Designing a minibinder for a Sphingomonas PqqD family protein

The target is a PqqD family protein from an unclassified Sphingomonas.

Target sequence: MTITDDMMISQTGNALSTEIDGEAVLIGLETGRYFGLDSIGTEIWRRIEQPCRLDRLCTDLAEAFEGDPAMITAETRAFLALLVERDLARAA

Starting binder sequence: NIKEILQKALDLFAKILEDDELDEEEKAQLQLEILREVIKEQGFNAEEAYEFLYEILERLEEKLDKEKAKGYFEEISSFFKNKFKKK

All structures here are computed rather than measured, so every effect on binding is a prediction.

1. What does Tyr50Lys/Phe84Lys, in the third helix and the C-terminal tail, do to the starting binder? The pair is expected to enhance affinity and becomes the running best. Tyr50 hydrogen-bonds to the backbone of target Ala24 and Leu37. Lys50 keeps the Leu37 bond, still rests against target Val25, and adds a salt bridge to target Glu23. Lys84 gives up the phenylalanine's packing against target Ile40, Met71, Ile72 and Glu75, and takes over a backbone hydrogen bond with target Glu66 from binder Lys85. The new charge pairing may help, but the two replacements cannot be judged separately.

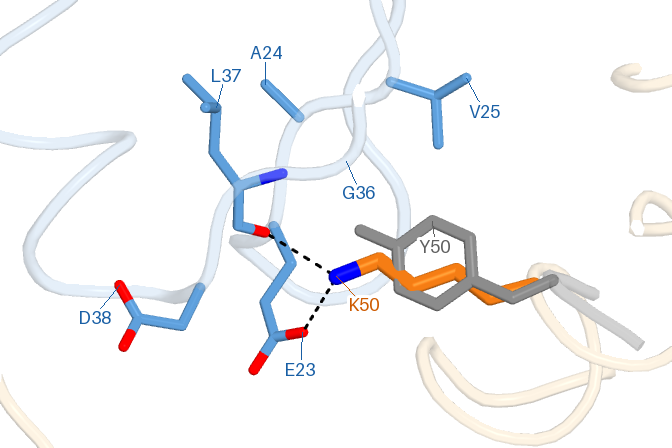
Tyr50Lys is shown with target Glu23, Val25 and Leu37, with the old side chain gray, the new one orange and target residues blue. Each close-up shows one of several predicted models, with close polar atoms joined by dashes; the text follows the consensus of the predictions, so the two can differ.

2. How does Lys50Ile/Tyr72Phe, in the third helix and the following loop, compare with the running best? It is expected to reduce affinity and is set aside. Ile50 can form neither the salt bridge to target Glu23 nor the hydrogen bond to target Leu37, and it only grazes target Val25. Phe72 keeps the backbone pairing with target Tyr34 but loses the tyrosine's contact with target Arg33. Both replacements remove a polar group near a charged target residue, and either could account for the result.

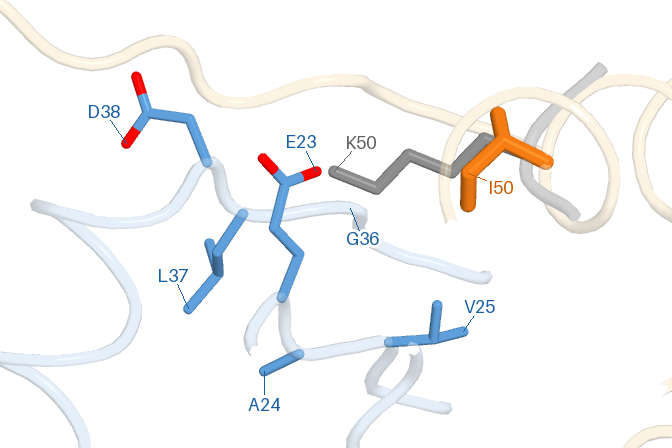
Lys50Ile is shown with target Glu23, Val25 and Leu37.

3. What follows from Gln31Val/Leu53Tyr, in the binder's second and third helices? A large reduction in affinity is expected, and the running best stands. Before the change, both residues meet target Tyr34, Gln31 through a hydrogen bond and Leu53 through packing. Afterward the binder cannot be placed reliably, so its new contacts are unknown. Valine cannot supply that hydrogen bond and tyrosine may crowd the target's ring, but these are inferences from chemistry alone.

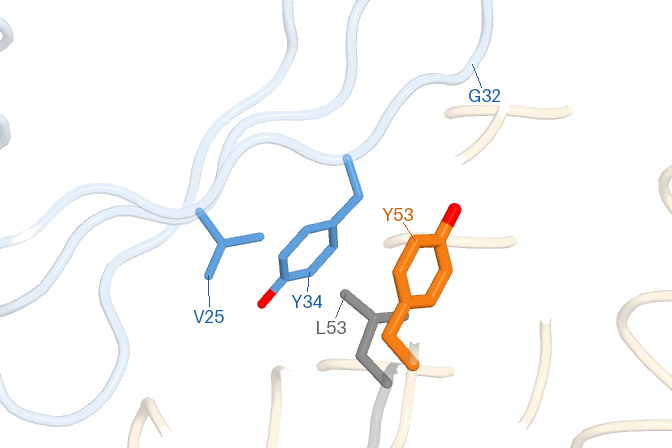
Leu53Tyr is shown with target Val25, Gly32 and Tyr34.

4. How does Glu74Asn, in the binder's short strand, fare? It is expected to reduce affinity, so Glu74 stays. The glutamate forms salt bridges with target Arg33 and Arg86, while its backbone pairs with target Tyr34 and Gly36. Asn74 holds no consistent contact with the target, and the neighboring binder residues Phe73 and Glu75 also lose packing. A shorter, neutral side chain cannot offset the arginines' charge, and the loss of backbone bonds suggests that the salt bridges help seat the whole strand.

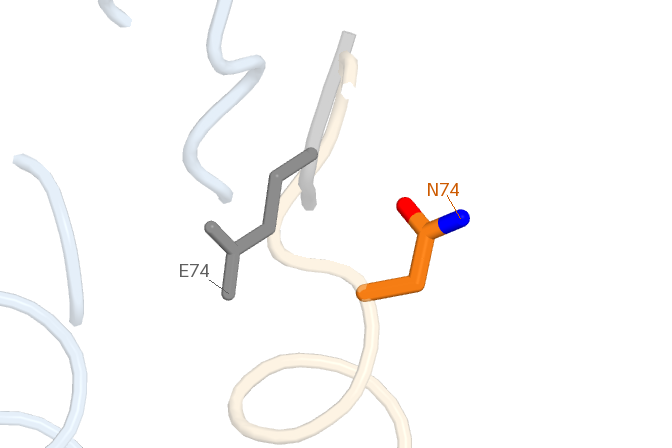
Glu74Asn is shown with the old binder laid onto the new pose and no target residue near enough to draw.

5. What is the effect of Glu24Phe, early in the second helix? Expected affinity is about the same, and the replacement is not kept. Glu24 only skims target Leu29, and the phenylalanine sits just as loosely by target Leu29 and Glu30. Elsewhere, binder Ile76 gains contact with target Arg86. Position 24 seems too peripheral for an aromatic ring to bury much surface.

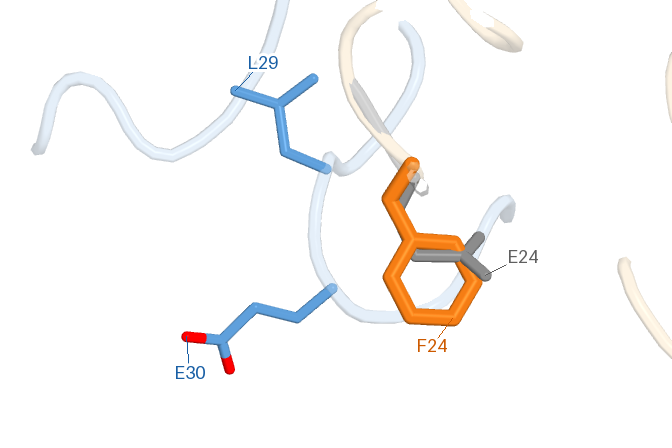
Glu24Phe is shown with target Leu29 and Glu30.

6. What happens with Ala46Gly, at the start of the third helix? Affinity is expected to fall, and alanine is retained. Ala46 lies against target Glu23, whereas glycine makes only glancing contact with target Ile20 and Asp21. Binder Lys50 also loses its packing against target Val25, among other shifts in both directions. The methyl group probably fills a small space at the interface, and glycine's flexibility may loosen the helix that carries Lys50.

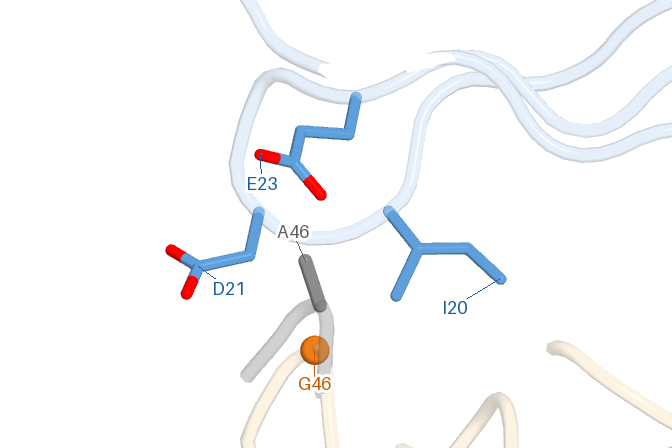
Ala46Gly is shown with target Ile20, Asp21 and Glu23.

7. Where does Tyr72Asp/Lys83Tyr, before the strand and in the tail, leave the design? With an expected enhancement in affinity, it becomes the running best. Asp72 preserves the packing against target Arg33 and the backbone bond with target Tyr34, and adds a salt bridge to that arginine. Position 83 trades the lysine's contact with target Ile40 for tyrosine contacts with target Gly67 and Ile72. An acid beside an arginine and a ring beside nonpolar surface are both plausible gains, and this round does not separate them.

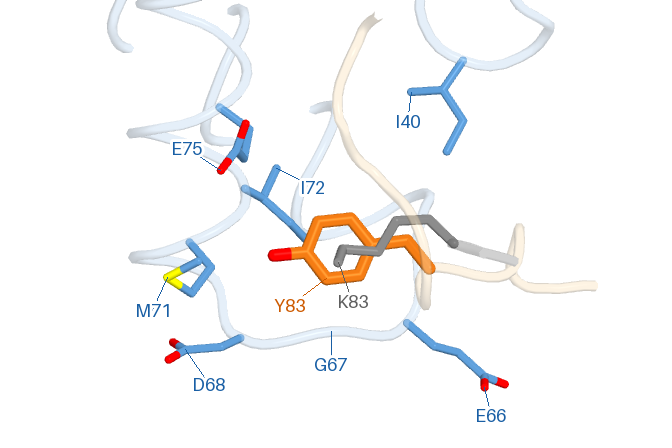
Lys83Tyr is shown with target Ile40, Gly67, Ile72 and Glu75.

8. How does the design respond to Arg36His, in the second helix? The replacement is expected to reduce affinity and is dropped. Arg36 lies along target Thr18 and hydrogen-bonds to both that residue and the backbone of target Ser17. His36 scarcely reaches target Thr18 and Glu19, and binder Gln29 loses contact with target Leu16. Histidine probably lacks the length and flexibility to bring a hydrogen-bond donor to this target strand.

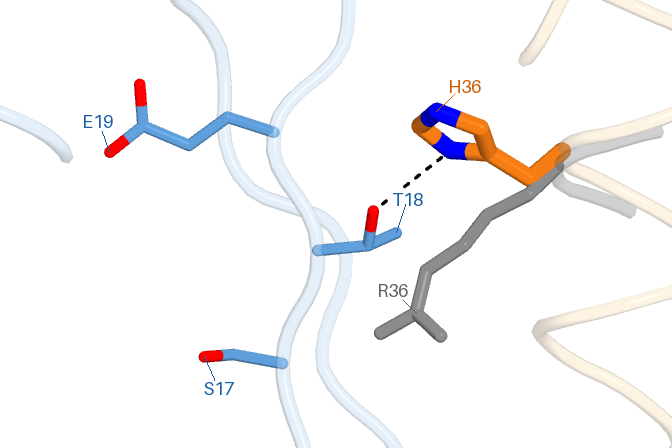
Arg36His is shown with target Ser17, Thr18 and Glu19.

9. What does Ile39Ala do, a turn farther along the same helix? It is expected to enhance affinity and is carried forward. Alanine still contacts target Ile20, as isoleucine does. In addition, binder Leu35 now meets target Ile20 and Val25, and the backbone of binder Ala46 hydrogen-bonds to target Asp21. Binder Gln29 and Arg36 give up some contact along target Leu16 to Thr18. The smaller side chain may let the helices settle more closely around target Ile20, outweighing those losses.

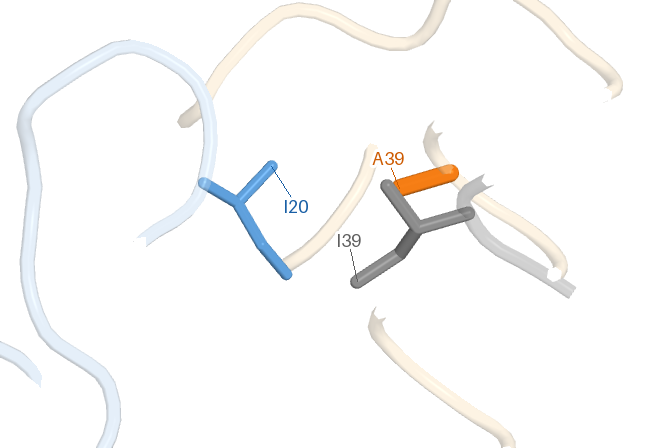
Ile39Ala is shown with target Ile20.

10. What comes of Tyr83Lys, which restores the tail's original residue at that position? Little change in affinity is expected, so Tyr83 remains. The ring's contacts with target Gly67 and Ile72 give way to a salt bridge with target Glu75, apparently an even exchange. This hints that Asp72 matters more than Tyr83 in round 7, although the binder has since acquired Ala39 and the comparison is not exact.

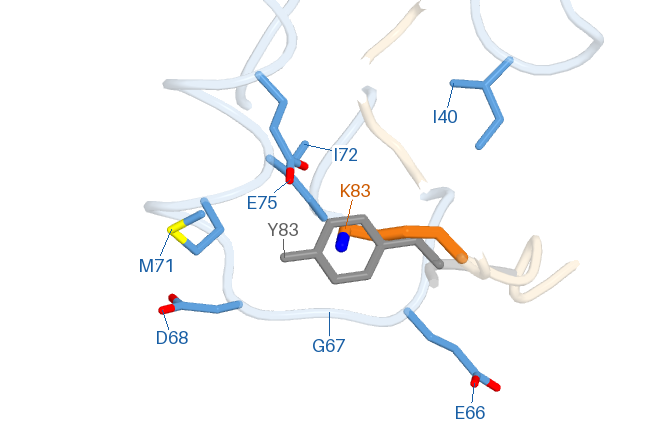
Tyr83Lys is shown with target Gly67, Ile72 and Glu75.

11. How does Asn45Ser, in the loop between the second and third helices, compare? Predicted affinity is essentially unchanged, and Asn45 stays. Both side chains sit at the fringe of target Ile20 and Asp21. A close approach between the negative charges of binder Glu75 and target Glu23 disappears, without evident benefit. Either small polar residue seems adequate for this loop.

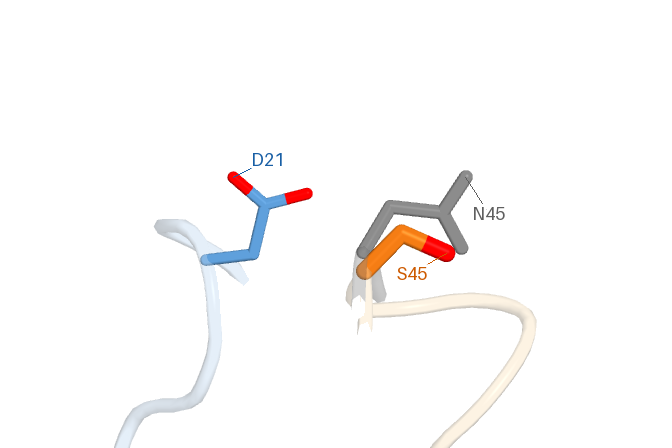
Asn45Ser is shown with target Asp21.

12. What is the result of Glu25Trp, near the start of the second helix? Affinity is expected to stay level, and the running best is unchanged. Glu25 hardly engages target Leu16 and Leu29, while tryptophan settles against Leu16. Binder Ala28 also gains contact with that leucine, and binder Gln31 with target Ile27 and Tyr34. The contacts do not explain why this extra packing brings no advantage.

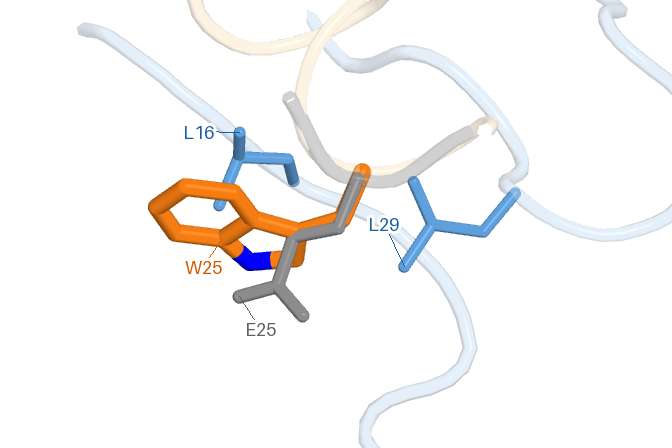
Glu25Trp is shown with target Leu16 and Leu29.

13. What does Ser77Tyr, just past the binder's strand, change? It is expected to leave affinity much as it is, and serine is kept. In these models, either residue only brushes target Asp38, Phe79 and Leu82. Nearby, binder Glu75 loses both its packing against target Gly36 and its unfavorable proximity to target Glu23, and binder Phe80 loses contact with target Ile44. The ring appears to be accommodated without finding a pocket.

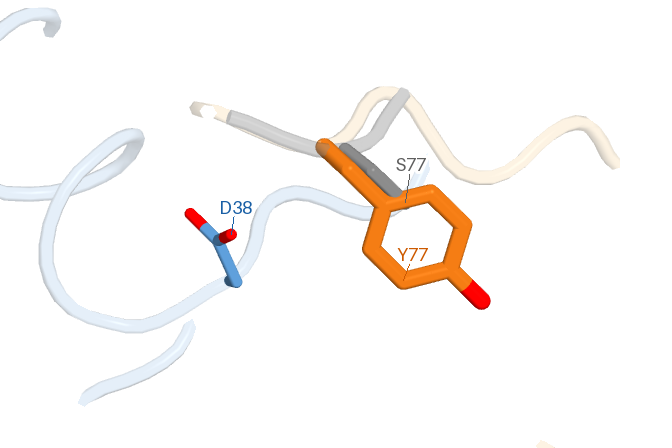
Ser77Tyr is shown with target Asp38.

14. How does Glu25Ile fare, back in the second helix? No appreciable shift in affinity is expected, so Glu25 remains. Isoleucine makes firmer contact with target Leu29 than glutamate does, and binder Gln29 regains contact with target Leu16. Since acidic, aromatic and branched side chains perform alike here, this edge of the interface probably contributes little.

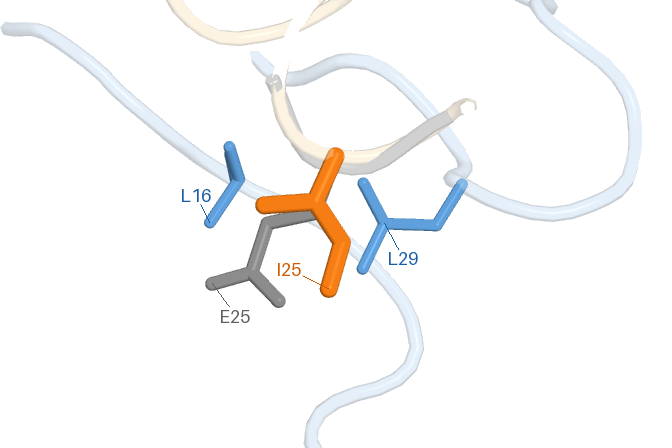
Glu25Ile is shown with target Leu16 and Leu29.

15. What happens with Glu75Ala/Phe80Lys, in the binder's strand and tail? The expected effect on affinity is neutral, and neither replacement is kept. Ala75 removes the negative charge near target Glu23 but loses most of the contact with target Gly36. Phe80 nestles among target Ile40, Ile44, Ile72, Glu75 and Thr76, whereas Lys80 offers only a backbone hydrogen bond to target Glu75. The tail rearranges, bringing binder Ser78 to target Gly41 and Phe79, and binder Phe79 to target Ile40. That repacking or the relief of repulsion may offset the missing ring.

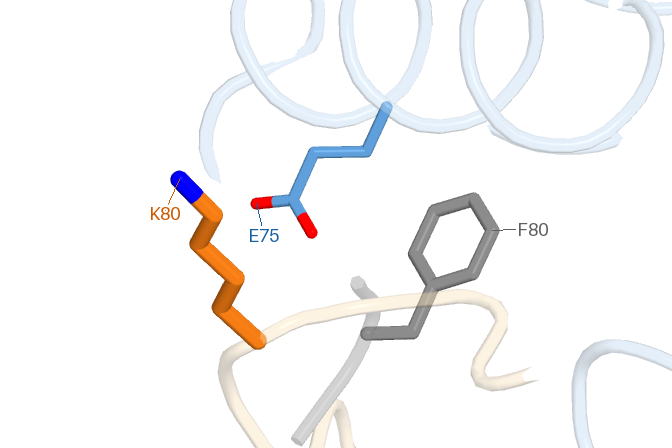
Phe80Lys is shown with target Glu75, with the old binder laid onto the new pose.

16. What is the effect of Ser77Arg, near the beginning of the tail? Expected affinity holds steady, and the running best keeps serine. Arginine remains on the margins of target Asp38, Phe79 and Leu82, as serine does, and no other contacts change. No salt bridge forms with the aspartate, which illustrates that opposite charges can be near each other without pairing.

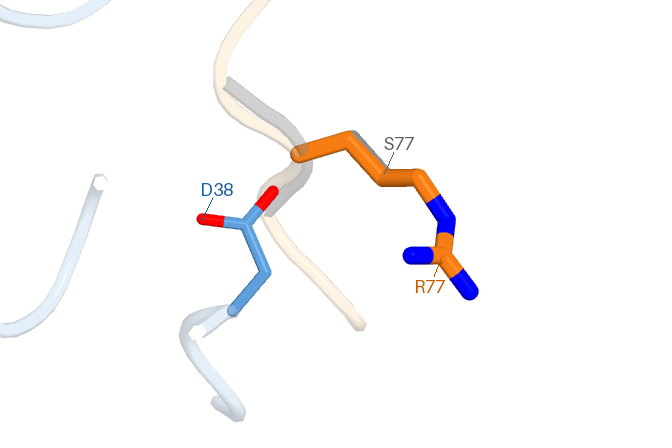
Ser77Arg is shown with target Asp38.

17. Where does Leu32Val/Phe44Val, in the second helix and the loop after it, leave the design? The pair is expected to reduce affinity sharply and is discarded. Leu32 spans target Leu16, Ser17, Thr18 and Ile27, of which the shorter valine reaches only Thr18. Position 44 has just marginal contact with target Ile20 either way. Binder Ala46 also loses its hydrogen bond to target Asp21, and binder Lys50 its contact with target Val25. Lost packing at position 32 is a likely contributor, but removing Phe44 could also disturb how the helices fit together.

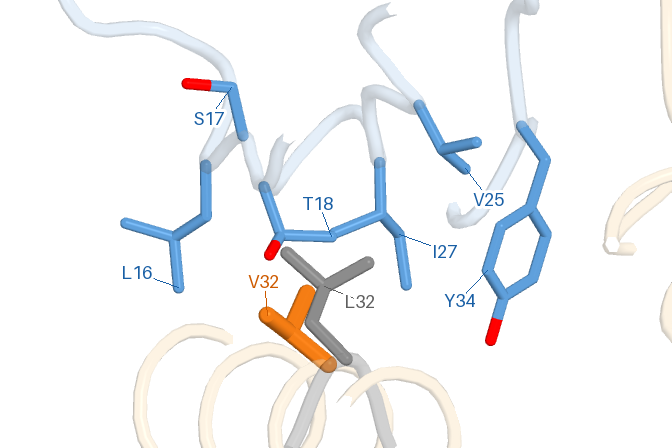
Leu32Val is shown with target Leu16, Ser17, Thr18 and Ile27.

18. How does the design respond to Leu35Ile, in the middle of the second helix? Comparable affinity is expected, and Leu35 stays. Leucine contacts target Ile20 and Val25, while isoleucine, which branches nearer the backbone, only grazes Ile20. Meanwhile binder Ala28 gains packing against target Leu16, and binder Gln31 against target Ile27 and Tyr34. Contact seems to be redistributed along the helix at little net cost.

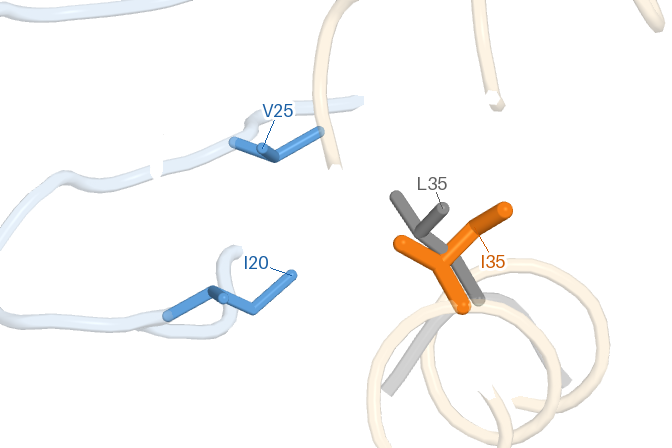
Leu35Ile is shown with target Ile20 and Val25.

19. What follows from Tyr83Phe, in the tail? It is expected to enhance affinity and joins the running best. Tyr83 lies against target Gly67 and Ile72, whereas Phe83 enters a hydrophobic cluster of target Ile40, Leu61, Phe65 and Ile72. Binder Ser77 gains hydrogen bonds to target Asp38, although binder Lys85 loses its salt bridge to target Glu43 and its contact with target Phe65. A plain ring is probably easier to bury here than tyrosine's hydroxyl or lysine's charge, which would fit the similar results for those two residues.

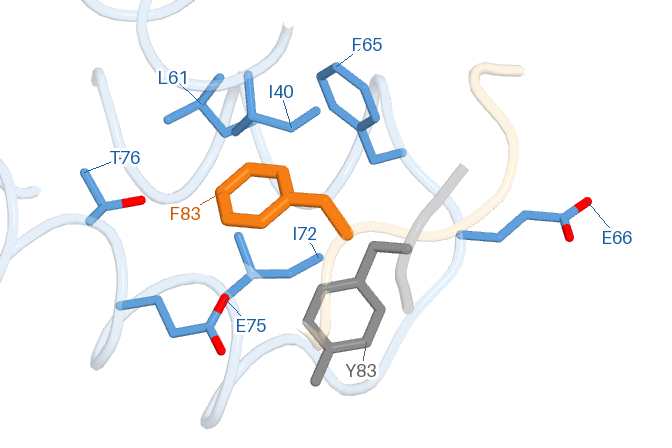
Tyr83Phe is shown with target Ile40, Leu61, Phe65 and Ile72.

The best design overall is Ile39Ala/Tyr50Lys/Tyr72Asp/Lys83Phe/Phe84Lys. Together these replacements are expected to enhance affinity greatly over the starting binder, and the interface is modeled with confidence.

Final binder sequence: NIKEILQKALDLFAKILEDDELDEEEKAQLQLEILREVAKEQGFNAEEAKEFLYEILERLEEKLDKEKAKGDFEEISSFFKNFKKKK

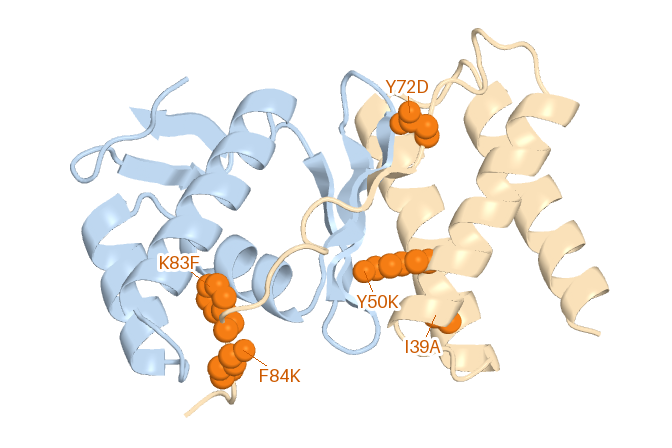
The whole final complex is shown with the target pale blue, the binder pale orange and the side chains that differ from the start as orange spheres.

For this target, the predictions favor a binder strand that pairs with the backbone of target Tyr34 and Gly36 and presents acids to the nearby arginines. Binder Glu74, which bridges target Arg33 and Arg86, has the most direct support. Binder Asp72 beside target Arg33 and binder Lys50 beside target Glu23 follow the same pattern of matched charges, though each arrives with another replacement.

On the helices, the predictions favor nonpolar side chains sized to the surface: binder Leu32 across target Leu16 to Thr18 and Ile27, leucine or isoleucine at position 35, and alanines at 39 and 46 near target Ile20 and Glu23. Binder Gln31 and Leu53 supply a hydrogen bond and packing to target Tyr34. In the tail, phenylalanine is preferred at position 83, in the pocket formed by target Ile40, Leu61, Phe65 and Ile72, with the backbone just beyond it pairing with target Glu66.

The models argue against asparagine at binder position 74, glycine at 46 and histidine at 36. They also disfavor Lys50Ile/Tyr72Phe and, most strongly, Gln31Val/Leu53Tyr and Leu32Val/Phe44Val. The replacements tried at binder positions 24, 25, 45 and 77 leave predicted affinity about the same, so added bulk or contact at the margins appears to offer little.